Side-chain replacements in a minibinder for a Bacillota sporulation protein

The target is a sporulation protein from Bacillota, or possibly one domain of it, with this sequence: MKLINEFTFDFDITGPKVTASANAAIIENVLRVVLISDTSVTVDTGRFYVTVKGSRFVISEIWEGRMELEGKIEGIEFYKALGKD

Its site combines strand residues, among them the hydrophobic V33, L35, I36, V58, I59, I62 and W63 and the polar S37, with loops that carry D38, R56 and F57.

The starting design is a 94-residue minibinder that meets the site with helices 1 and 3: GEAEVRAAMREFIRVLNKILRDFALILRRGDSSGAAATMREAEQFLEDAQAVLERNPGGSPAARLLRELLPVQRGSLNLLKRLYEEARAEKAAN

The two are predicted to dock like this:
Amino acid sequence: MKLINEFTFDFDITGPKVTASANAAIIENVLRVVLISDTSVTVDTGRFYVTVKGSRFVISEIWEGRMELEGKIEGIEFYKALGKD
Amino acid sequence: GEAEVRAAMREFIRVLNKILRDFALILRRGDSSGAAATMREAEQFLEDAQAVLERNPGGSPAARLLRELLPVQRGSLNLLKRLYEEARAEKAAN
């Protein structure tokens, strides 16, 4: 059964997670919110900063560790900033 | 207590979305007519929310979240103010 553990190690479910359609996004594993504007939302998920880009953003929910927004979704970017490995 | 912290979280989202709406109106349509009123409402909310947190010094999840988020809304408000002042300066220059 060691092969199963090896394959699950390659899939990191605790990392940044964005679930998106053309009109909505859910961002999970959020450690802190960095920036919210009508065209850009940036959060820190620990290993990566995550930026959702678009237009006409409306924030529908903010919970501990999770943010939900609506609007036109145009891009989702993951950054390892200087000092994050 | 906890009820007023949760009410402040709901108001936080409502005020944030007003900030975002006026930001979009200026950027997309050059319409700054609502921004001054939104800025005043947001300033009042930030003061009221800070007072709610001071009355509720406990570490409840809602209070911790609100405390973390108030600086973020201050940042969004500051972006709106800057955009508003730039829009006014352009009109004055023309």
């Amino acid at each position: 059964m060691k092969l199963i553990n090896e394959f699950t190690f390659d899939f990191d479910i605790t990392g940044p997670k964005v679930t998106a359609s053309a009109n909505a996004a859910i961002i999970e594993n959020v450690l802190r919110v960095v920036l919210i504007s009508d065209t850009s939302v940036t959060v820190d998920t620990g290993r990566f900063y995550v930026t959702v880009k678009g237009s006409r953003f409306v924030i529908s929910e903010i919970w501990e560790g999770r943010m939900e927004l609506e609007g036109k979704i145009e891009g989702i970017e993951f950054y390892k900033a200087l000092g994050k490995d | 207590g906890e009820a007023e912290v949760r009410a402040a979280m709901r108001e936080f989202i409502r005020v944030l979305n007003k900030i975002l709406r006026d930001f979009a109106l200026i950027l997309r349509r050059g319409d700054s007519s609502g921004a001054a009123a939104t800025m005043r409402e947001a300033e009042q909310f930030l003061e009221d929310a800070q007072a709610v947190l001071e009355r509720n010094p406990g570490g409840s999840p809602a209070a911790r979240l609100l405390r973390e988020l108030l600086p973020v809304q201050r940042g969004s408000l500051n972006l709106l103010k800057r955009l508003y002042e730039e829009a006014r300066a352009e009109k004055a220059a023309n």

All structures and effects on binding described here come from computation, and none has been measured. Each trial makes one or two replacements in the baseline, the best binder design up to that point.

1. Q: Binder L27, on helix 1, only grazes target D38. What does L27→I do? A: Predicted affinity is essentially unchanged, and the baseline keeps leucine. I27 makes no lasting contact with the target, so there is probably little at stake in this exchange of similar side chains.

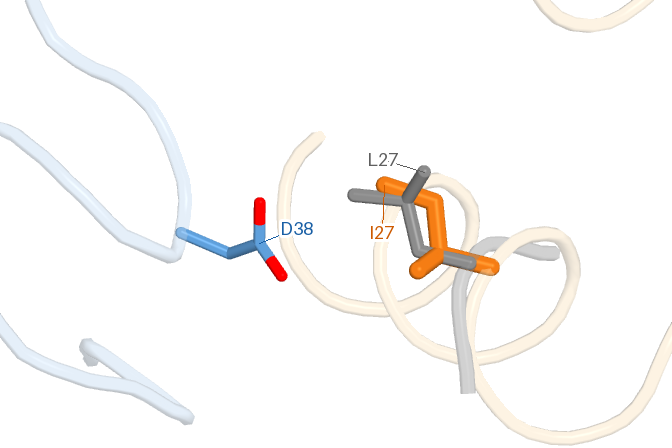
L27→I beside target D38, with the old side chain in gray, the new one in orange and the target residue in blue. Each close-up shows one of several predicted models, with close polar atoms joined by dashes; a bond that most other predictions lack is treated as absent in the text.

2. Q: On helix 3, L65 rests against target I62 and W63, and V72 against target V33 and I36. How do L65→F and V72→M fare together? A: Predicted affinity is far lower, and neither is kept. The variant cannot be placed reliably on the target. The larger side chains may crowd the strand surface, but their effects cannot be separated.

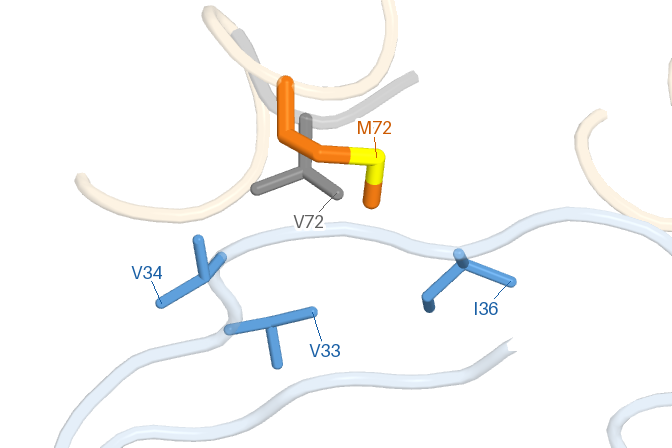
V72→M with target V33, V34 and I36.

3. Q: L16, on helix 1, lies against target I36 and I59. What follows from L16→F? A: The replacement is predicted to diminish binding greatly, so the baseline stands. No dependable model of the complex emerges. A rigid aromatic ring plausibly needs more room than these two isoleucines leave.

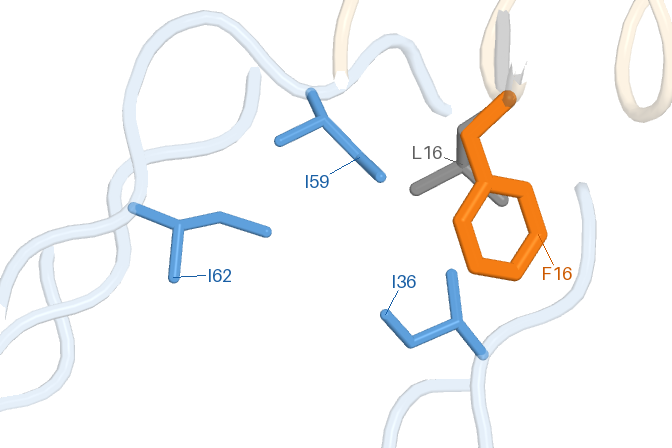
L16→F with target I36, I59 and I62.

4. Q: N17, on helix 1, touches target V58 and hydrogen-bonds to the backbone of target I59. What is the effect of N17→E? A: Predicted affinity is much lower, and asparagine stays. The binder's placement becomes uncertain. Glutamate is longer, charged and unable to donate a hydrogen bond as an amide does, so it may be a poor partner for this stretch of backbone.

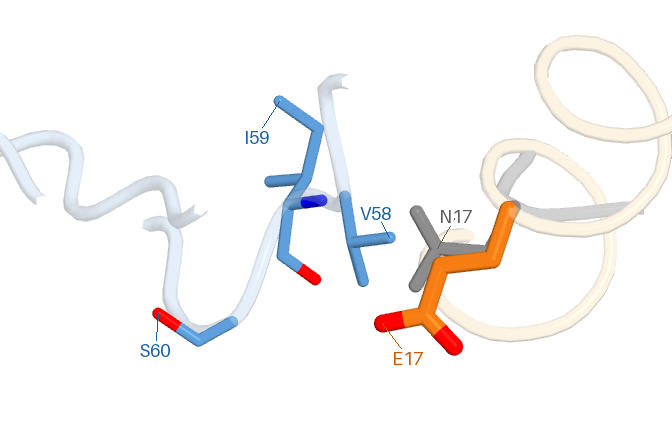
N17→E overlaid on the baseline's pose, with target V58, I59 and S60.

5. Q: N78, on helix 3, has no persistent contact with the target. Does N78→E matter? A: Predicted binding stays about level, and the replacement is not carried forward. E78 likewise finds no partner, which probably explains why the charge is tolerated. Elsewhere, binder F23 picks up a contact with target S37.

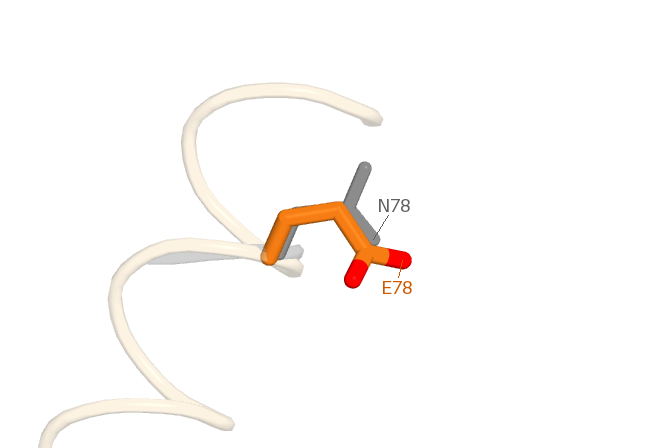
N78→E, with no target residue near enough to be drawn.

6. Q: L16 contacts target I36 and I59, while R28, further along helix 1, sits near the similarly charged target R56. What happens with L16→I and R28→E? A: Predicted affinity is far higher, and both enter the baseline. I16 keeps the same partners, while E28 lies against target R56 and forms a salt bridge with it. Binder L20 trades target S37 for F57, and binder F23 and L27 settle against target S37 and D38, respectively. Turning repulsion into attraction is a plausible contribution, as is a better fit of isoleucine, but neither replacement is tested alone.

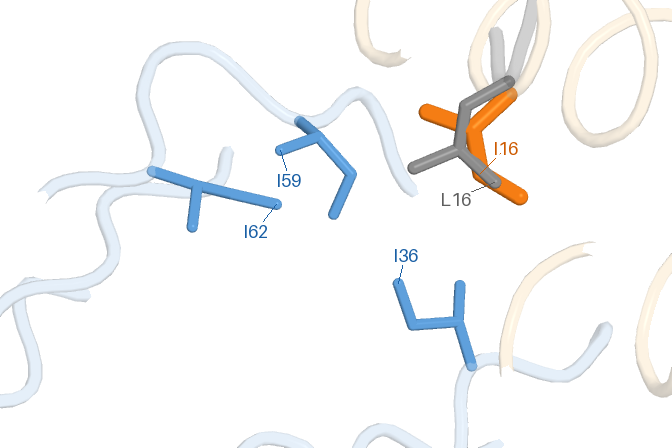
L16→I with target I36, I59 and I62.

7. Q: L65, on helix 3, leans on target I62 and W63. How does the smaller, polar side chain of L65→N compare? A: It is predicted to boost binding and joins the baseline. N65 only brushes those two residues, and binder F12 loses its contact with target I62. These contacts do not explain the gain.

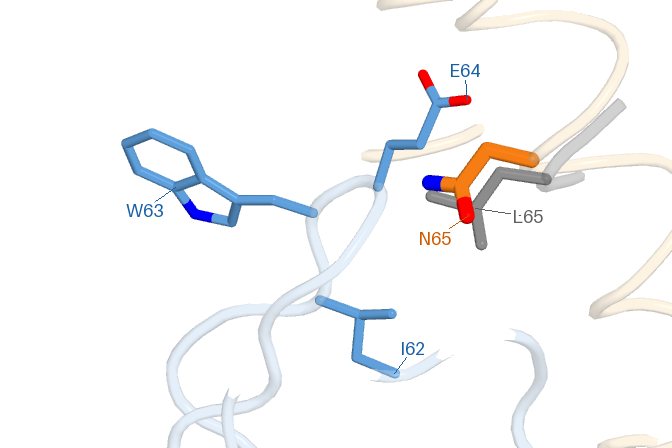
L65→N with target I62, W63 and E64.

8. Q: F23, on helix 1, sits against target S37 and D38. What comes of F23→Q? A: Predicted affinity is higher, making this the new baseline. Q23 keeps both contacts and adds a hydrogen bond to the backbone of target D38, suggesting that an amide suits this polar patch better than a ring. Binder L20 regains target S37, binder L27 and L79 loosen their contacts, and binder E28 comes near the like charge of target D38.

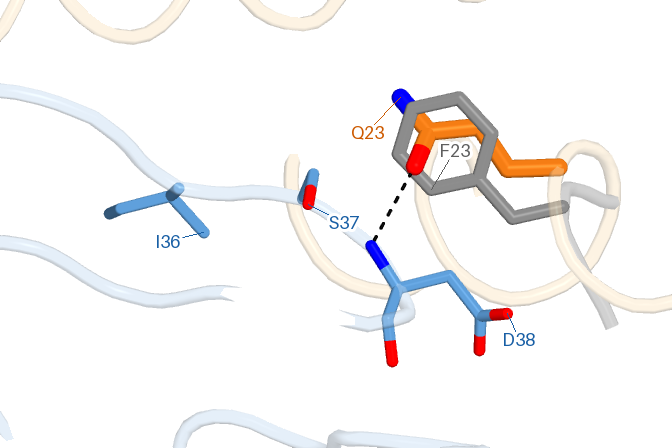
F23→Q with target I36, S37 and D38.

9. Q: L20, on helix 1, now touches target I36, S37, F57 and I59. How does the interface respond to L20→A? A: Predicted affinity is far lower, so leucine is retained. A20 meets only target S37 and D38. Binder I16 loses target I59 and binder Q23 loses its backbone hydrogen bond, although some contacts form elsewhere on helix 1. A methyl group seems too short to reach the hydrophobic residues that leucine covers.

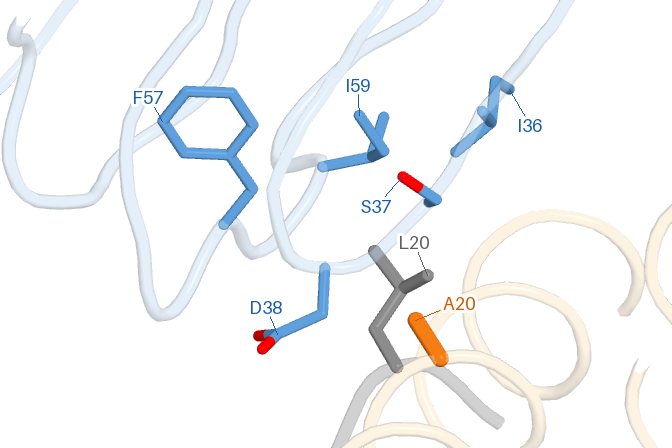
L20→A with target I36, S37, D38, F57 and I59.

10. Q: L20 nestles among target I36, S37, F57 and I59, whereas E68, on helix 3, just skims target L31. What do L20→Q and E68→I do as a pair? A: They are predicted to diminish binding sharply, and the baseline is unchanged. There is no trustworthy bound arrangement to inspect. A polar amide among hydrophobic residues could be costly, but this trial alone cannot assign the loss.

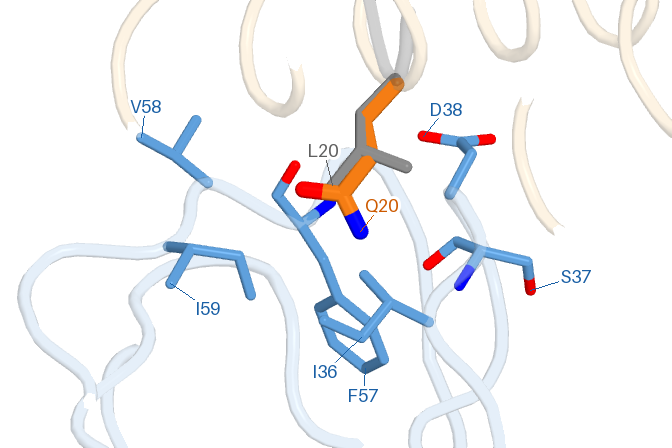
L20→Q overlaid on the baseline's pose, with target I36, S37, D38, F57, V58 and I59.

11. Q: Q23 touches target S37 and hydrogen-bonds to the backbone of target D38, while S76, on helix 3, bonds to the backbone of target I36. Where do Q23→S and S76→M lead? A: The variant has much lower predicted affinity and is set aside. S23 has no stable contact, and M76 touches target I36 without a hydrogen bond. Binder I16 also loses target I36, and binder L20 loses target F57. Giving up both backbone bonds is a likely cause, with each replacement's share unknown.

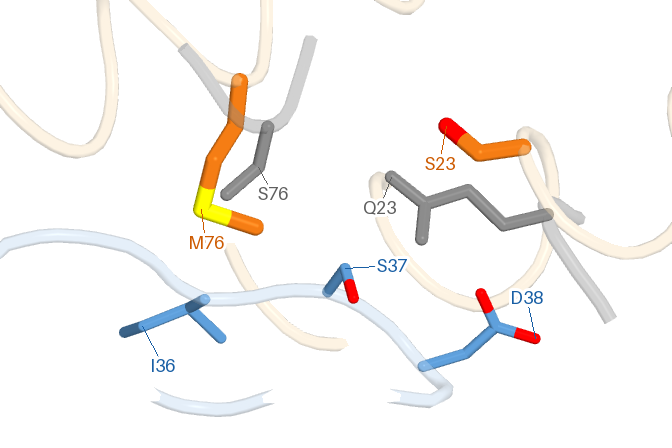
Q23→S and S76→M with target I36, S37 and D38.

12. Q: With L20 still against target I36, S37, F57 and I59, what does L20→Q do by itself? A: Predicted affinity is far lower, and leucine remains. Q20 contacts target I36, S37 and D38 and hydrogen-bonds to the S37 backbone, but no longer covers target F57 or I59. A hydrogen bond that binder N65 makes to the backbone of target I62 in the current baseline also disappears. Alanine and glutamine both give up F57 and I59, which suggests that this hydrophobic contact is worth more than the new polar bond.

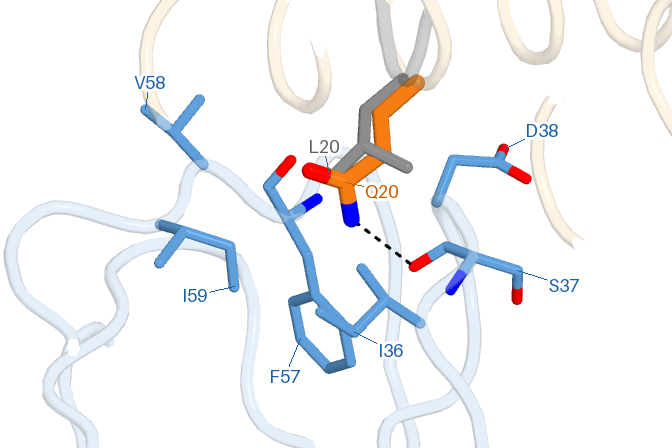
L20→Q with target I36, S37, D38, F57, V58 and I59.

13. Q: A24, on helix 1, hardly reaches target D38 and R56, and L69, on helix 3, rests on target V33 and I62. What results from A24→L with L69→M? A: The pair is predicted to diminish binding and is not adopted. L24 now presses on target D38 and R56, and M69 keeps the partners of L69. Binder E28 loses its close packing with target R56. Bulk at position 24 may disturb this charged corner, though methionine could also fit less well.

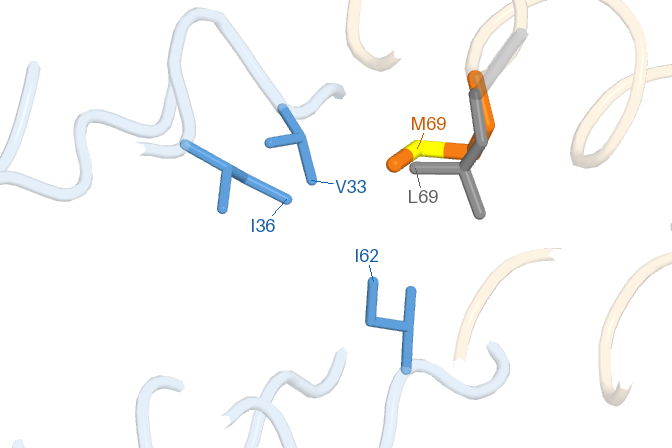
L69→M with target V33, I36 and I62.

14. Q: N17 lies against target V58 and I59 and hydrogen-bonds to the I59 backbone, as binder S76 does to the backbone of target I36. How do N17→I and S76→Y perform? A: Predicted affinity is far lower, leaving the baseline as it is. The modelling settles on no reliable complex. Isoleucine has no side-chain group for hydrogen bonding, and tyrosine holds its hydroxyl much further out than serine, so either or both backbone links may be lost.

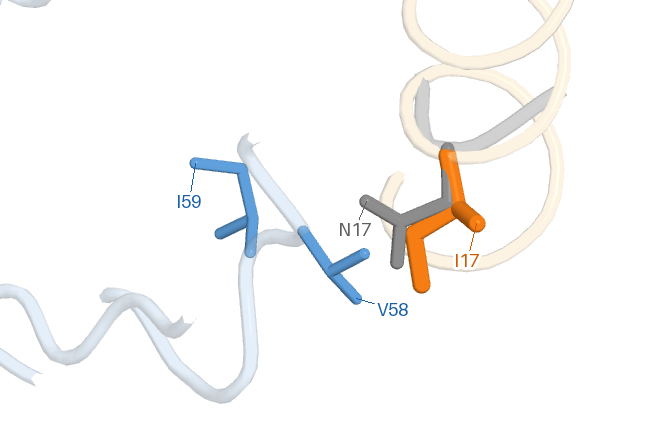
N17→I overlaid on the baseline's pose, with target V58 and I59.

15. Q: A24 has only glancing contact with target D38 and R56, as does L79, on helix 3, with target S37. What is the result of A24→R and L79→R? A: Predicted affinity is lower, and neither arginine is kept. R24 lies against target D38 and R56, and R79 forms a salt bridge with D38. However, binder L20 loses target F57 and I59, and binder Q23 loses target S37. The new contacts may shift the binder away from more valuable packing, though which arginine would be responsible is unclear.

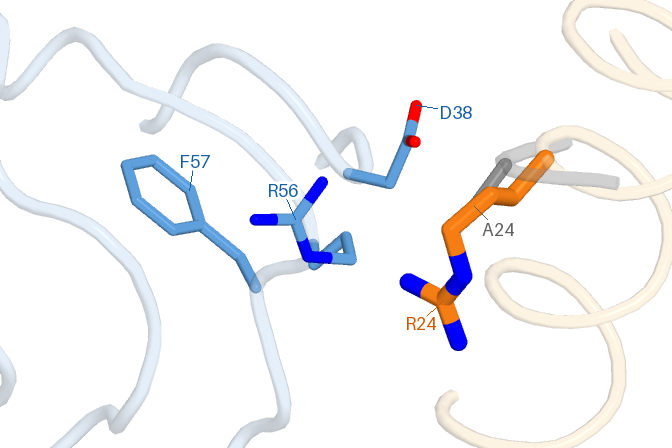
A24→R with target D38, R56 and F57.

16. Q: N17 contacts target V58 and bonds to the backbone of target I59, while binder L69 meets target V33 and I62. What do N17→K and L69→W bring? A: They are predicted to diminish binding greatly, and the baseline holds. No bound position can be assigned with confidence. Lysine may be too long for the backbone bond, or tryptophan too large for leucine's place, or both.

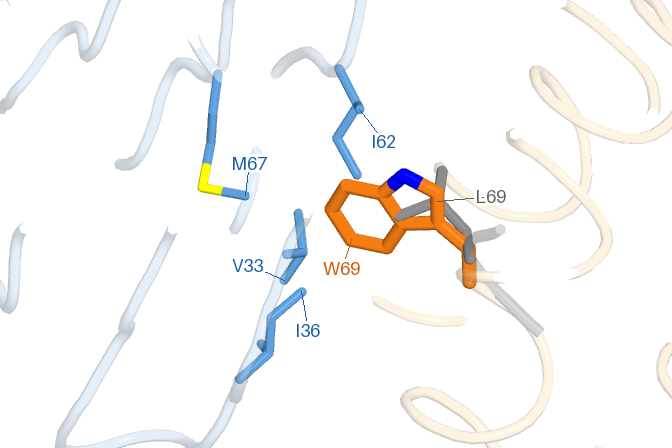
L69→W with target V33, I36, I62 and M67.

The best design overall is the baseline from trial 8, which carries L16→I, F23→Q, R28→E and L65→N. Its predicted affinity is far higher than that of the starting design, and its interface is modelled with confidence. Its sequence is: GEAEVRAAMREFIRVINKILRDQALILERGDSSGAAATMREAEQFLEDAQAVLERNPGGSPAARNLRELLPVQRGSLNLLKRLYEEARAEKAAN

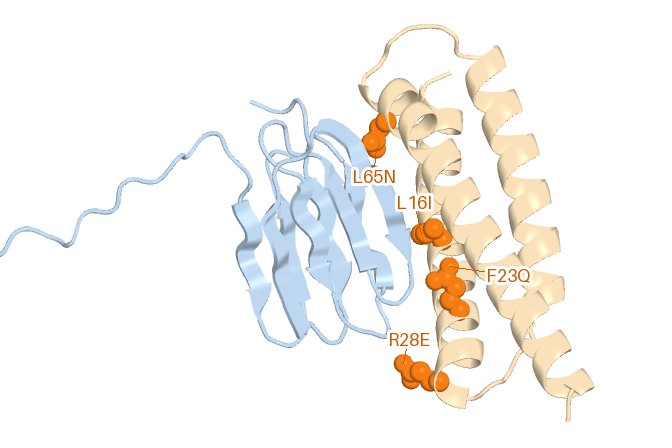
The whole final complex, with the target in pale blue, the binder in pale orange and the side chains that differ from the start as orange spheres.

Against this target, the predictions favor a core of medium-sized aliphatic side chains. Binder L20 covers target I36, F57 and I59, binder I16 meets target I36 and I59, and binder I13, L69 and V72 extend the core across target V33, L35, I36 and I62. Around it, they favor neutral polar side chains that hydrogen-bond to the target's backbone: binder N17 to I59, Q23 to D38, N65 to I62 and S76 to I36. The best design also places an acidic side chain at binder position 28, opposite target R56, although its benefit is seen only together with I16.

The predictions argue against a tiny or polar side chain at binder position 20, phenylalanine at 16 and glutamate at 17. Paired replacements add more tentative warnings against other substitutes for N17, serine at 23, and bulkier side chains at 24, 65, 69, 72 or 76. In these variants, a new hydrogen bond or salt bridge does not appear to repay the loss of hydrophobic contact with target F57 and I59.